A histidine, flanked on its strand by a phenylalanine and a tyrosine, marks this site on a DUF6916 domain-containing protein from Betaproteobacteria. The binder is a helical miniprotein of 76 residues. All structures and outcomes here are computed by a predictive model, and none is measured.

Target: MNVPSQAQLNDTLGQTYRLVLPWGESMPVELVRVSSGVPMNTRYCCYAAEFALPAGTQLGQAVYTLAPPAPGGDALSWPLLLTPIGPAEDGPVLMEAVFHYPVPQVQAESAGA

Starting binder: QNLYEAMARLFGKDASPELRRDLSQLKDKYDTLKEQGPLSPEIIKRIKRQFDYLLYQYGVPKKYSDELFEVFKKEN

Computed backbone of the complex, before any changes:
């Protein structure tokens, strides 16, 4: 699974990511919110990330490539579906990604290993 | 009844190709998340917010969003 972890998103809250458009152009976006969901049970994690576009910018829903802030290069990027969720009242347009997947480590398996 | 039949019935307009593409992408995302496990109410609310905003962008009256979302969730 090639998605950013919630921990990585939390660690970079307020920082600038690079968003690569489907046609190759890129722009800076700011990670402005990481929200934890309440999962249906402890076997799943769920979270969401909201990215602010530069002032005056609008984008539609698409799969974009998102690169985290990283000094000296970028070895990590993620193709993510981002959907606009509208601007805050006087704020920039926000783009949202939602994540939901099973927790990779299962505590009950320690008995068999 | 599929989503686009519901839209035509409720407000008398066919969805544009652009709206159909965006809704199809969002449906693929929703179905993929469901395949990974049961969706929490929080995740469903976030997808609903995305759905509502897409409909708003394409001029679909807000009063139909809840009914259309129920059809969206059930559509295969």
């Amino acid at each position: 699974m090639n998605v950013p972890s919630q921990a990585q998103l939390n660690d970079t809250l307020g920082q600038t990511y690079r968003l690569v458009l489907p046609w190759g152009e890129s722009m800076p976006v700011e990670l402005v919110r990481v929200s934890s969901g309440v999962p249906m049970n402890t076997r799943y994690c769920c979270y969401a990330a909201e990215f602010a576009l530069p002032a005056g910018t609008q984008l539609g829903q698409a799969v974009y490539t998102l690169a985290p802030p990283a000094p000296g290069g970028d070895a990590l990027s993620w193709p993510l579906l981002l959907t606009p969720i509208g601007p805050a009242e006087d704020g920039p347009v926000l783009m949202e990604a939602v994540f939901h997947y099973p927790v990779p480590q299962v505590q009950a398996e320690s008995a068999g290993a | 009844q599929n989503l686009y039949e519901a839209m035509a019935r409720l407000f008398g307009k066919d969805a544009s190709p652009e709206l159909r593409r965006d809704l199809s992408q969002l449906k693929d995302k929703y179905d993929t998340l469901k395949e990974q496990g049961p969706l929490s109410p929080e995740i469903i609310k976030r997808i609903k917010r995305q759905f509502d905003y897409l409909l708003y962008q394409y001029g679909v009256p807000k009063k139909y969003s809840d009914e259309l979302f129920e059809v969206f969730k059930k559509e295969n």

The binder's second helix runs past target Gln61, Leu81 and His100, and a loop passes target Met40. The third helix then crosses the strands carrying target Glu50 and Glu96. The starting binder is the current lead until a design outperforms it.

The first change is Q36V, at the end of the second helix, where the glutamine rests on target Tyr101. The modelled interaction gets stronger, and this design becomes the current lead. Valine touches target Tyr44 and His100 as well as Tyr101, so a compact nonpolar group probably suits these rings better than a flexible amide.

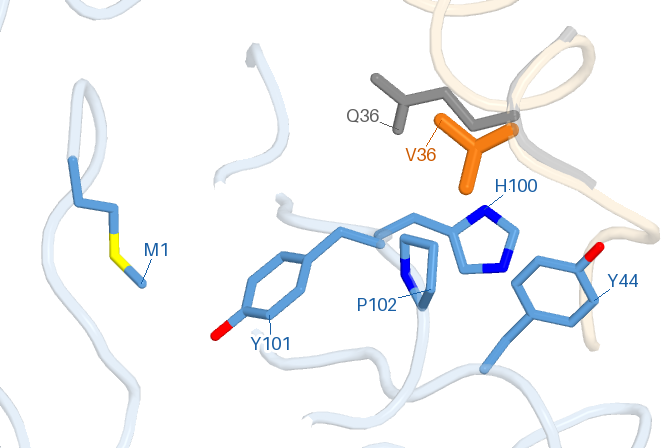
Q36V near target Tyr44, His100, Tyr101 and Pro102, with the old side chain gray, the new one orange and target residues blue. Each close-up shows one of several predicted models, with close polar atoms joined by dashes; the text follows the consensus of the predictions, so the two can differ.

Next comes L26K+S40M+R46A. Binder Leu26 grazes target Gln61 and Thr83, and Ser40 hydrogen-bonds to the backbone of target Val38. Binder Arg46 forms salt bridges with target Glu50 and Glu96, hydrogen-bonds to Ser35 and lies against Ala48 and Val98. The design underperforms badly in silico, with no reliable placement on the target. Losing the arginine's charge is a plausible cause, but the three changes cannot be separated.

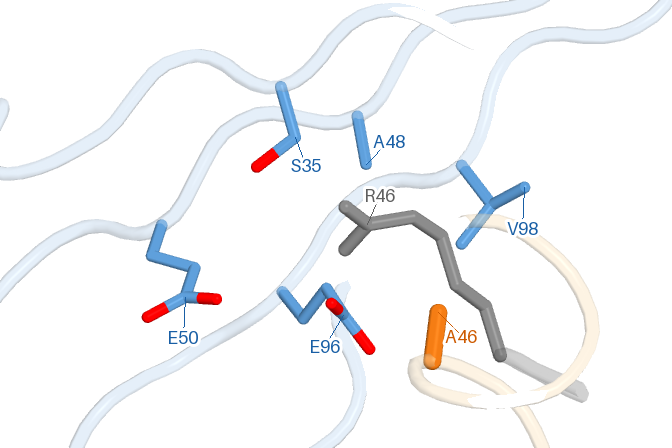
R46A beside target Ser35, Ala48, Glu50, Glu96 and Val98.

Y53W enlarges a third-helix ring that lies over target Pro84, Ile85 and Gly86. The prediction hardly moves, so tyrosine stays. Tryptophan trades Pro84 for Pro87 and hydrogen-bonds to the Ile85 backbone, apparently an even exchange.

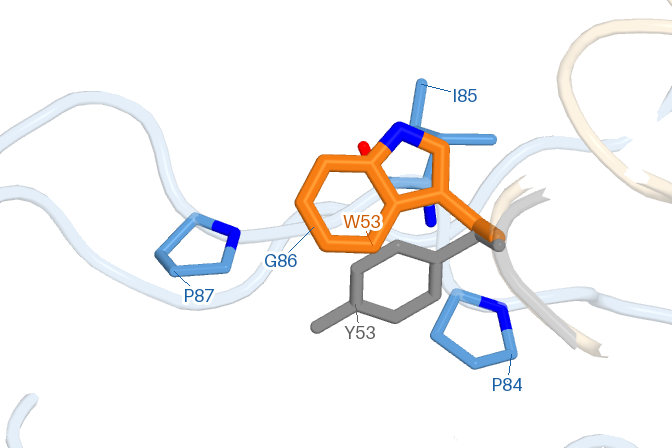
Y53W along target Pro84, Ile85, Gly86 and Pro87.

In the binder's loop, L39Y replaces a leucine that leans on target His100. This is predicted to destabilize the complex severely, and no trustworthy pose emerges. The longer, rigid ring may not fit the space that leucine fills.

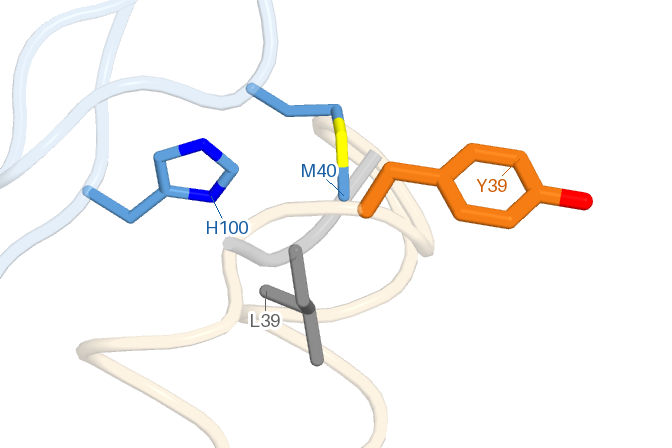
L39Y overlaid on the earlier design's pose, near target Met40 and His100.

R46K alters the arginine that pairs with target Glu50 and Glu96. The design performs about the same in silico and is not kept. Lysine loses the Glu50 salt bridge but retains the other contacts, suggesting that a positive charge near Glu96 is enough.

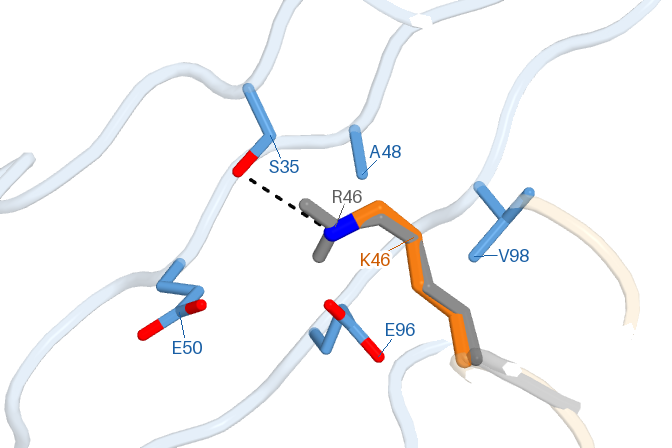
R46K among target Ser35, Ala48, Glu50, Glu96 and Val98.

L26Y changes the second-helix leucine that just brushes target Gln61 and Thr83. The modelled interaction gets weaker. Tyrosine settles against Gln61, which does not explain the loss, though its bulk might disturb the helix's seating.

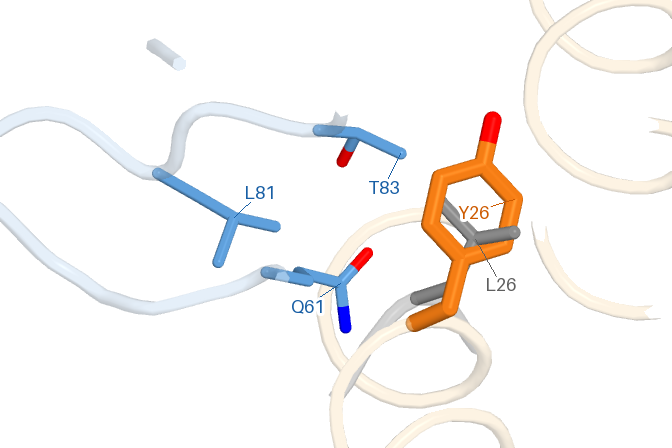
L26Y near target Gln61, Leu81 and Thr83.

In D22S+P38E+L39I, binder Asp22 starts with a backbone hydrogen bond to target Gln61, while the loop's Pro38 touches target Met40 and Tyr44 and its Leu39 touches His100. The combination is expected to hurt greatly, and the binder cannot be placed with confidence. Removing a proline and moving leucine's branch point could reshape the loop, but no single change can be blamed.

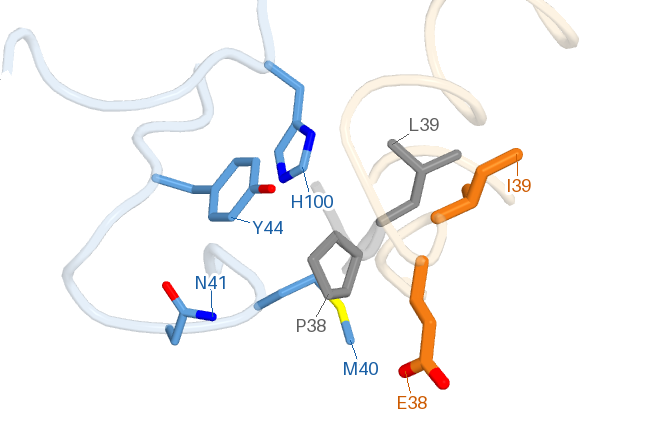
P38E and L39I near target Met40, Asn41, Tyr44 and His100.

S40P also lies in that loop, replacing the serine bonded to the backbone of target Val38. It is predicted to stabilize the complex and joins Val36 in the current lead. Proline nestles against target Val38, Pro39, Met40, Cys46 and His100. Elsewhere, binder Leu33 gains target Phe99, while binder Pro38 lets go of Tyr44. Nonpolar packing seems to outweigh the lost hydrogen bond, and proline may also stiffen the approach to the third helix.

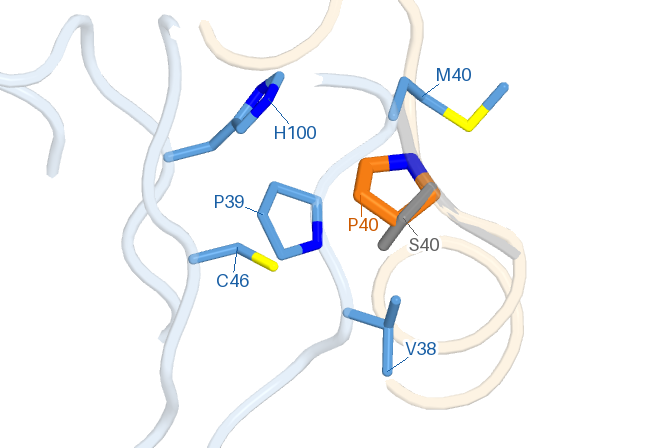
S40P among target Val38, Pro39, Met40, Cys46 and His100.

V60G removes a loop side chain with no lasting target contact. The modelled interaction is unchanged, and valine stays. Glycine makes no steady contact either, as expected away from the interface.

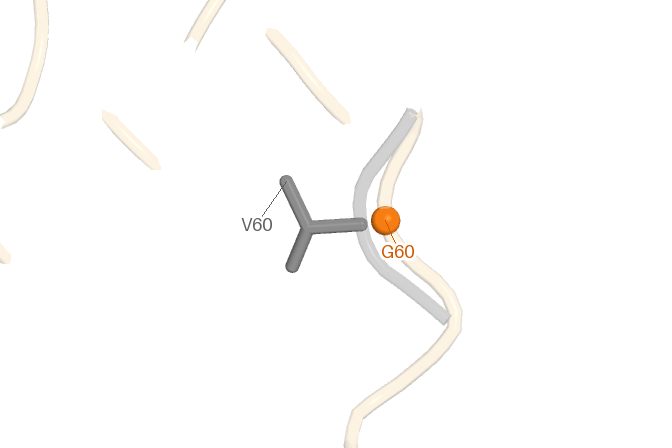
V60G, with no target residue close enough to draw.

F11L sits in the first helix, where phenylalanine is likewise clear of the target. The design ties with the current lead in silico and is set aside. Leucine also stays out of reach and presumably serves the fold adequately.

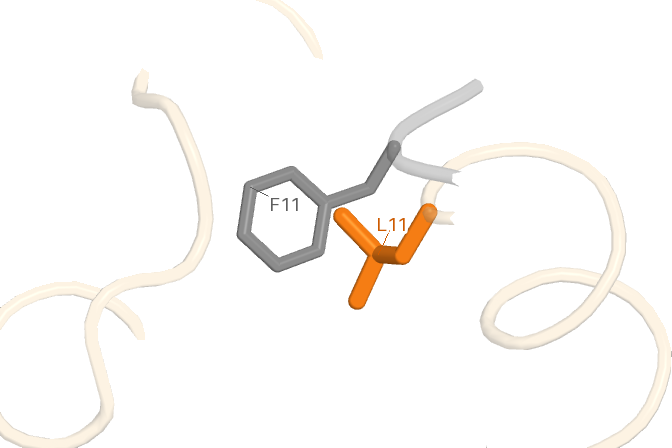
F11L, with no target residue in range.

Q1S+F51H+Q57M changes the binder's first residue and two in its third helix. Gln1 and Phe51 have no steady contact, and Gln57 only skims target Pro84. This design outperforms the current lead in silico, and all three changes carry forward. Ser1 and His51 remain off the target, while Met57 packs against Pro84. A flexible nonpolar chain suits a proline ring, but methionine's share of the gain is not isolated.

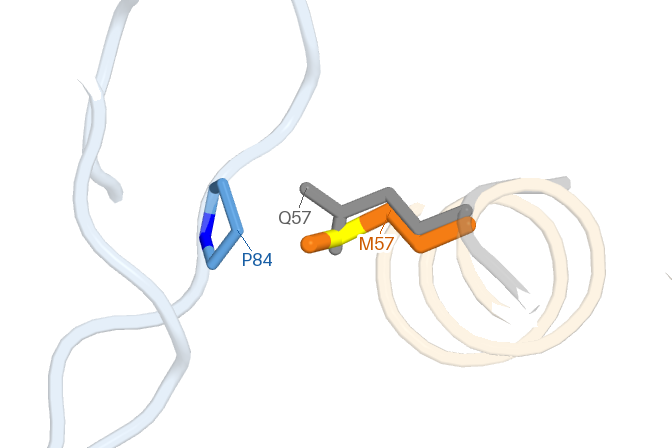
Q57M beside target Pro84.

R46K returns on this new background, where the arginine still bridges target Glu50 and Glu96. Again the prediction is level, and arginine remains. Lysine keeps Glu96 but not Glu50, and binder Pro40 slips off target Pro39. The Glu50 pairing again looks dispensable.

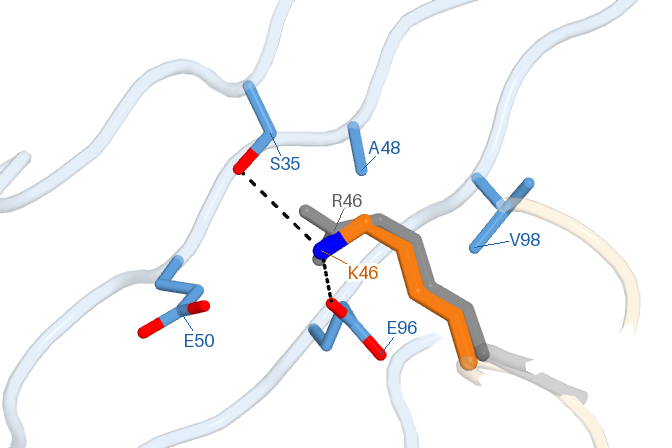
R46K with target Ser35, Ala48, Glu50, Glu96 and Val98.

L33V+I43T+Q50L involves both contacting helices. Binder Leu33 lies on target Phe99 and His100, with a backbone hydrogen bond to the latter. Binder Ile43 covers target Cys46 and Val98, and Gln50 touches target Thr83 and hydrogen-bonds to Glu96. The modelled interaction gets far weaker, leaving no dependable pose. Reduced nonpolar packing and a lost polar partner for Glu96 could each contribute.

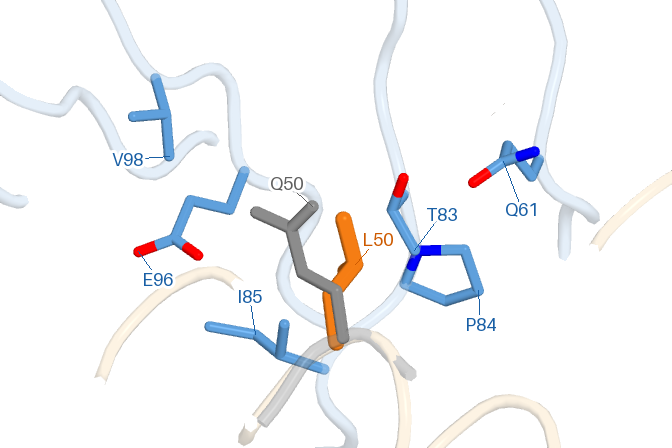
Q50L overlaid on the earlier design's pose, near target Gln61, Thr83, Ile85 and Glu96.

I43M changes only the isoleucine over target Cys46 and Val98. It is expected neither to help nor to hurt, and is not adopted. Methionine keeps Cys46 but loses Val98, and binder Pro40 parts from Cys46 and His100. These losses leave the tie unexplained, although the position does remain nonpolar.

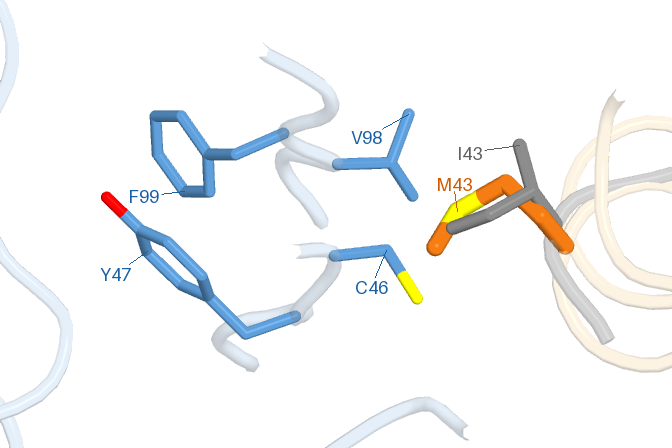
I43M near target Cys46, Tyr47, Val98 and Phe99.

G37A adds a methyl group to a loop glycine that lightly touches target Tyr44 and His100. The predicted stability of the complex holds steady, so glycine stays. Alanine meets Tyr44 while binder Pro38 leaves target Met40, and the two effects may cancel.

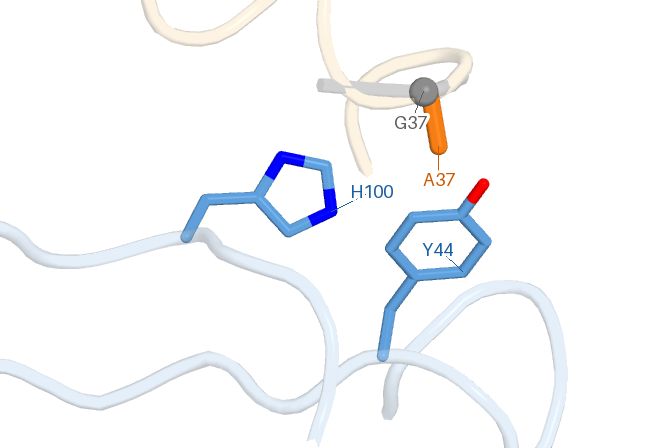
G37A beside target Tyr44 and His100.

Q50K puts a charge in place of the glutamine that contacts target Thr83 and Glu96. The design matches the current lead in silico without replacing it. Lysine forms a salt bridge with Glu96 and hydrogen-bonds to its backbone and to Thr83. However, binder Lys29 loses its hydrogen bond to the target's Val98 backbone, and binder Leu33 loses Phe99, perhaps offsetting the gain.

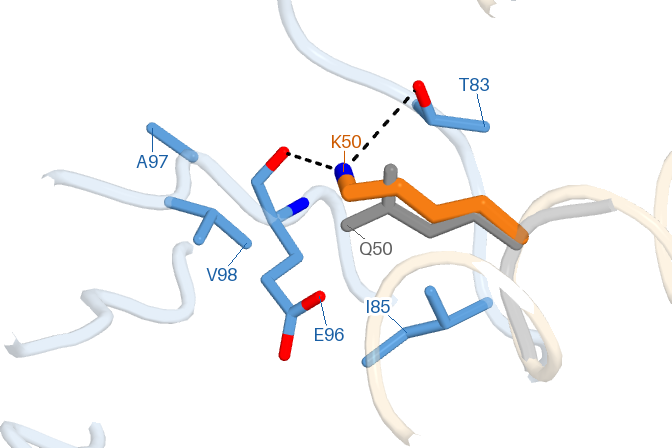
Q50K near target Thr83, Ile85, Glu96 and Val98.

Q50R replaces the same glutamine, between target Thr83 and Glu96, with arginine. This design underperforms by a wide margin in silico. Arginine makes nearly the same bonds as lysine, with the same losses at binder Lys29 and Leu33, so the contacts do not account for the difference. Charge alone is unlikely to be the cause, since lysine is tolerated, but the larger guanidinium group may fit poorly.

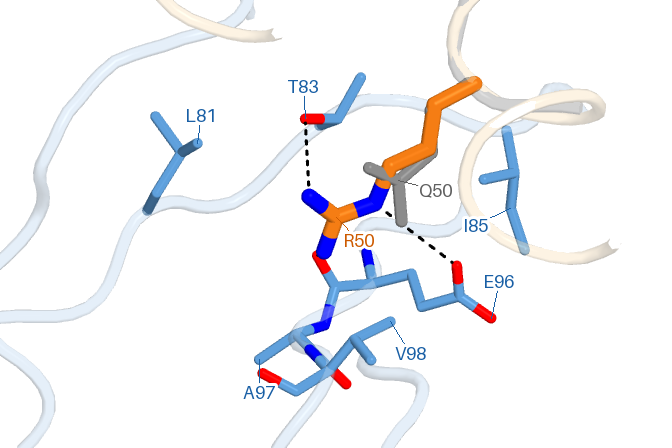
Q50R near target Leu81, Thr83, Ile85, Glu96 and Val98.

The best design overall carries Q1S+Q36V+S40P+F51H+Q57M. It is predicted to bind far better than the starting binder, and its interface is modelled with confidence.

Final binder: SNLYEAMARLFGKDASPELRRDLSQLKDKYDTLKEVGPLPPEIIKRIKRQHDYLLYMYGVPKKYSDELFEVFKKEN

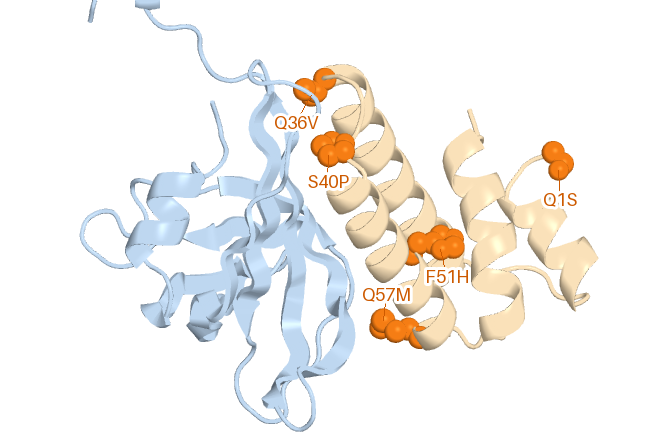
The final complex, with the target pale blue, the binder pale orange and side chains that differ from the start as orange spheres.

The predictions favor compact nonpolar side chains around target His100. Valine at binder position 36 meets the neighboring tyrosines, proline at 40 fits against target Val38, Pro39, Met40 and Cys46, and leucine at 39 fares far better than tyrosine. Binder Leu33 and Pro38 are prudent to keep, though each is changed only in combination, and position 43 accepts isoleucine or methionine.

Near target Glu50 and Glu96, the predictions support arginine or lysine at binder position 46, alongside the untested Arg49. Position 50 takes glutamine or lysine. Along target Pro84 to Gly86, either tyrosine or tryptophan serves at 53, and methionine at 57 is a reasonable, if unproven, choice. Binder Asp22, Gln25, Lys29 and Leu54 complete the modelled interface around target Gln61, Leu81 and Thr83. The computed results argue against tyrosine at binder positions 26 and 39, arginine at 50, and assuming that an added salt bridge will improve a design.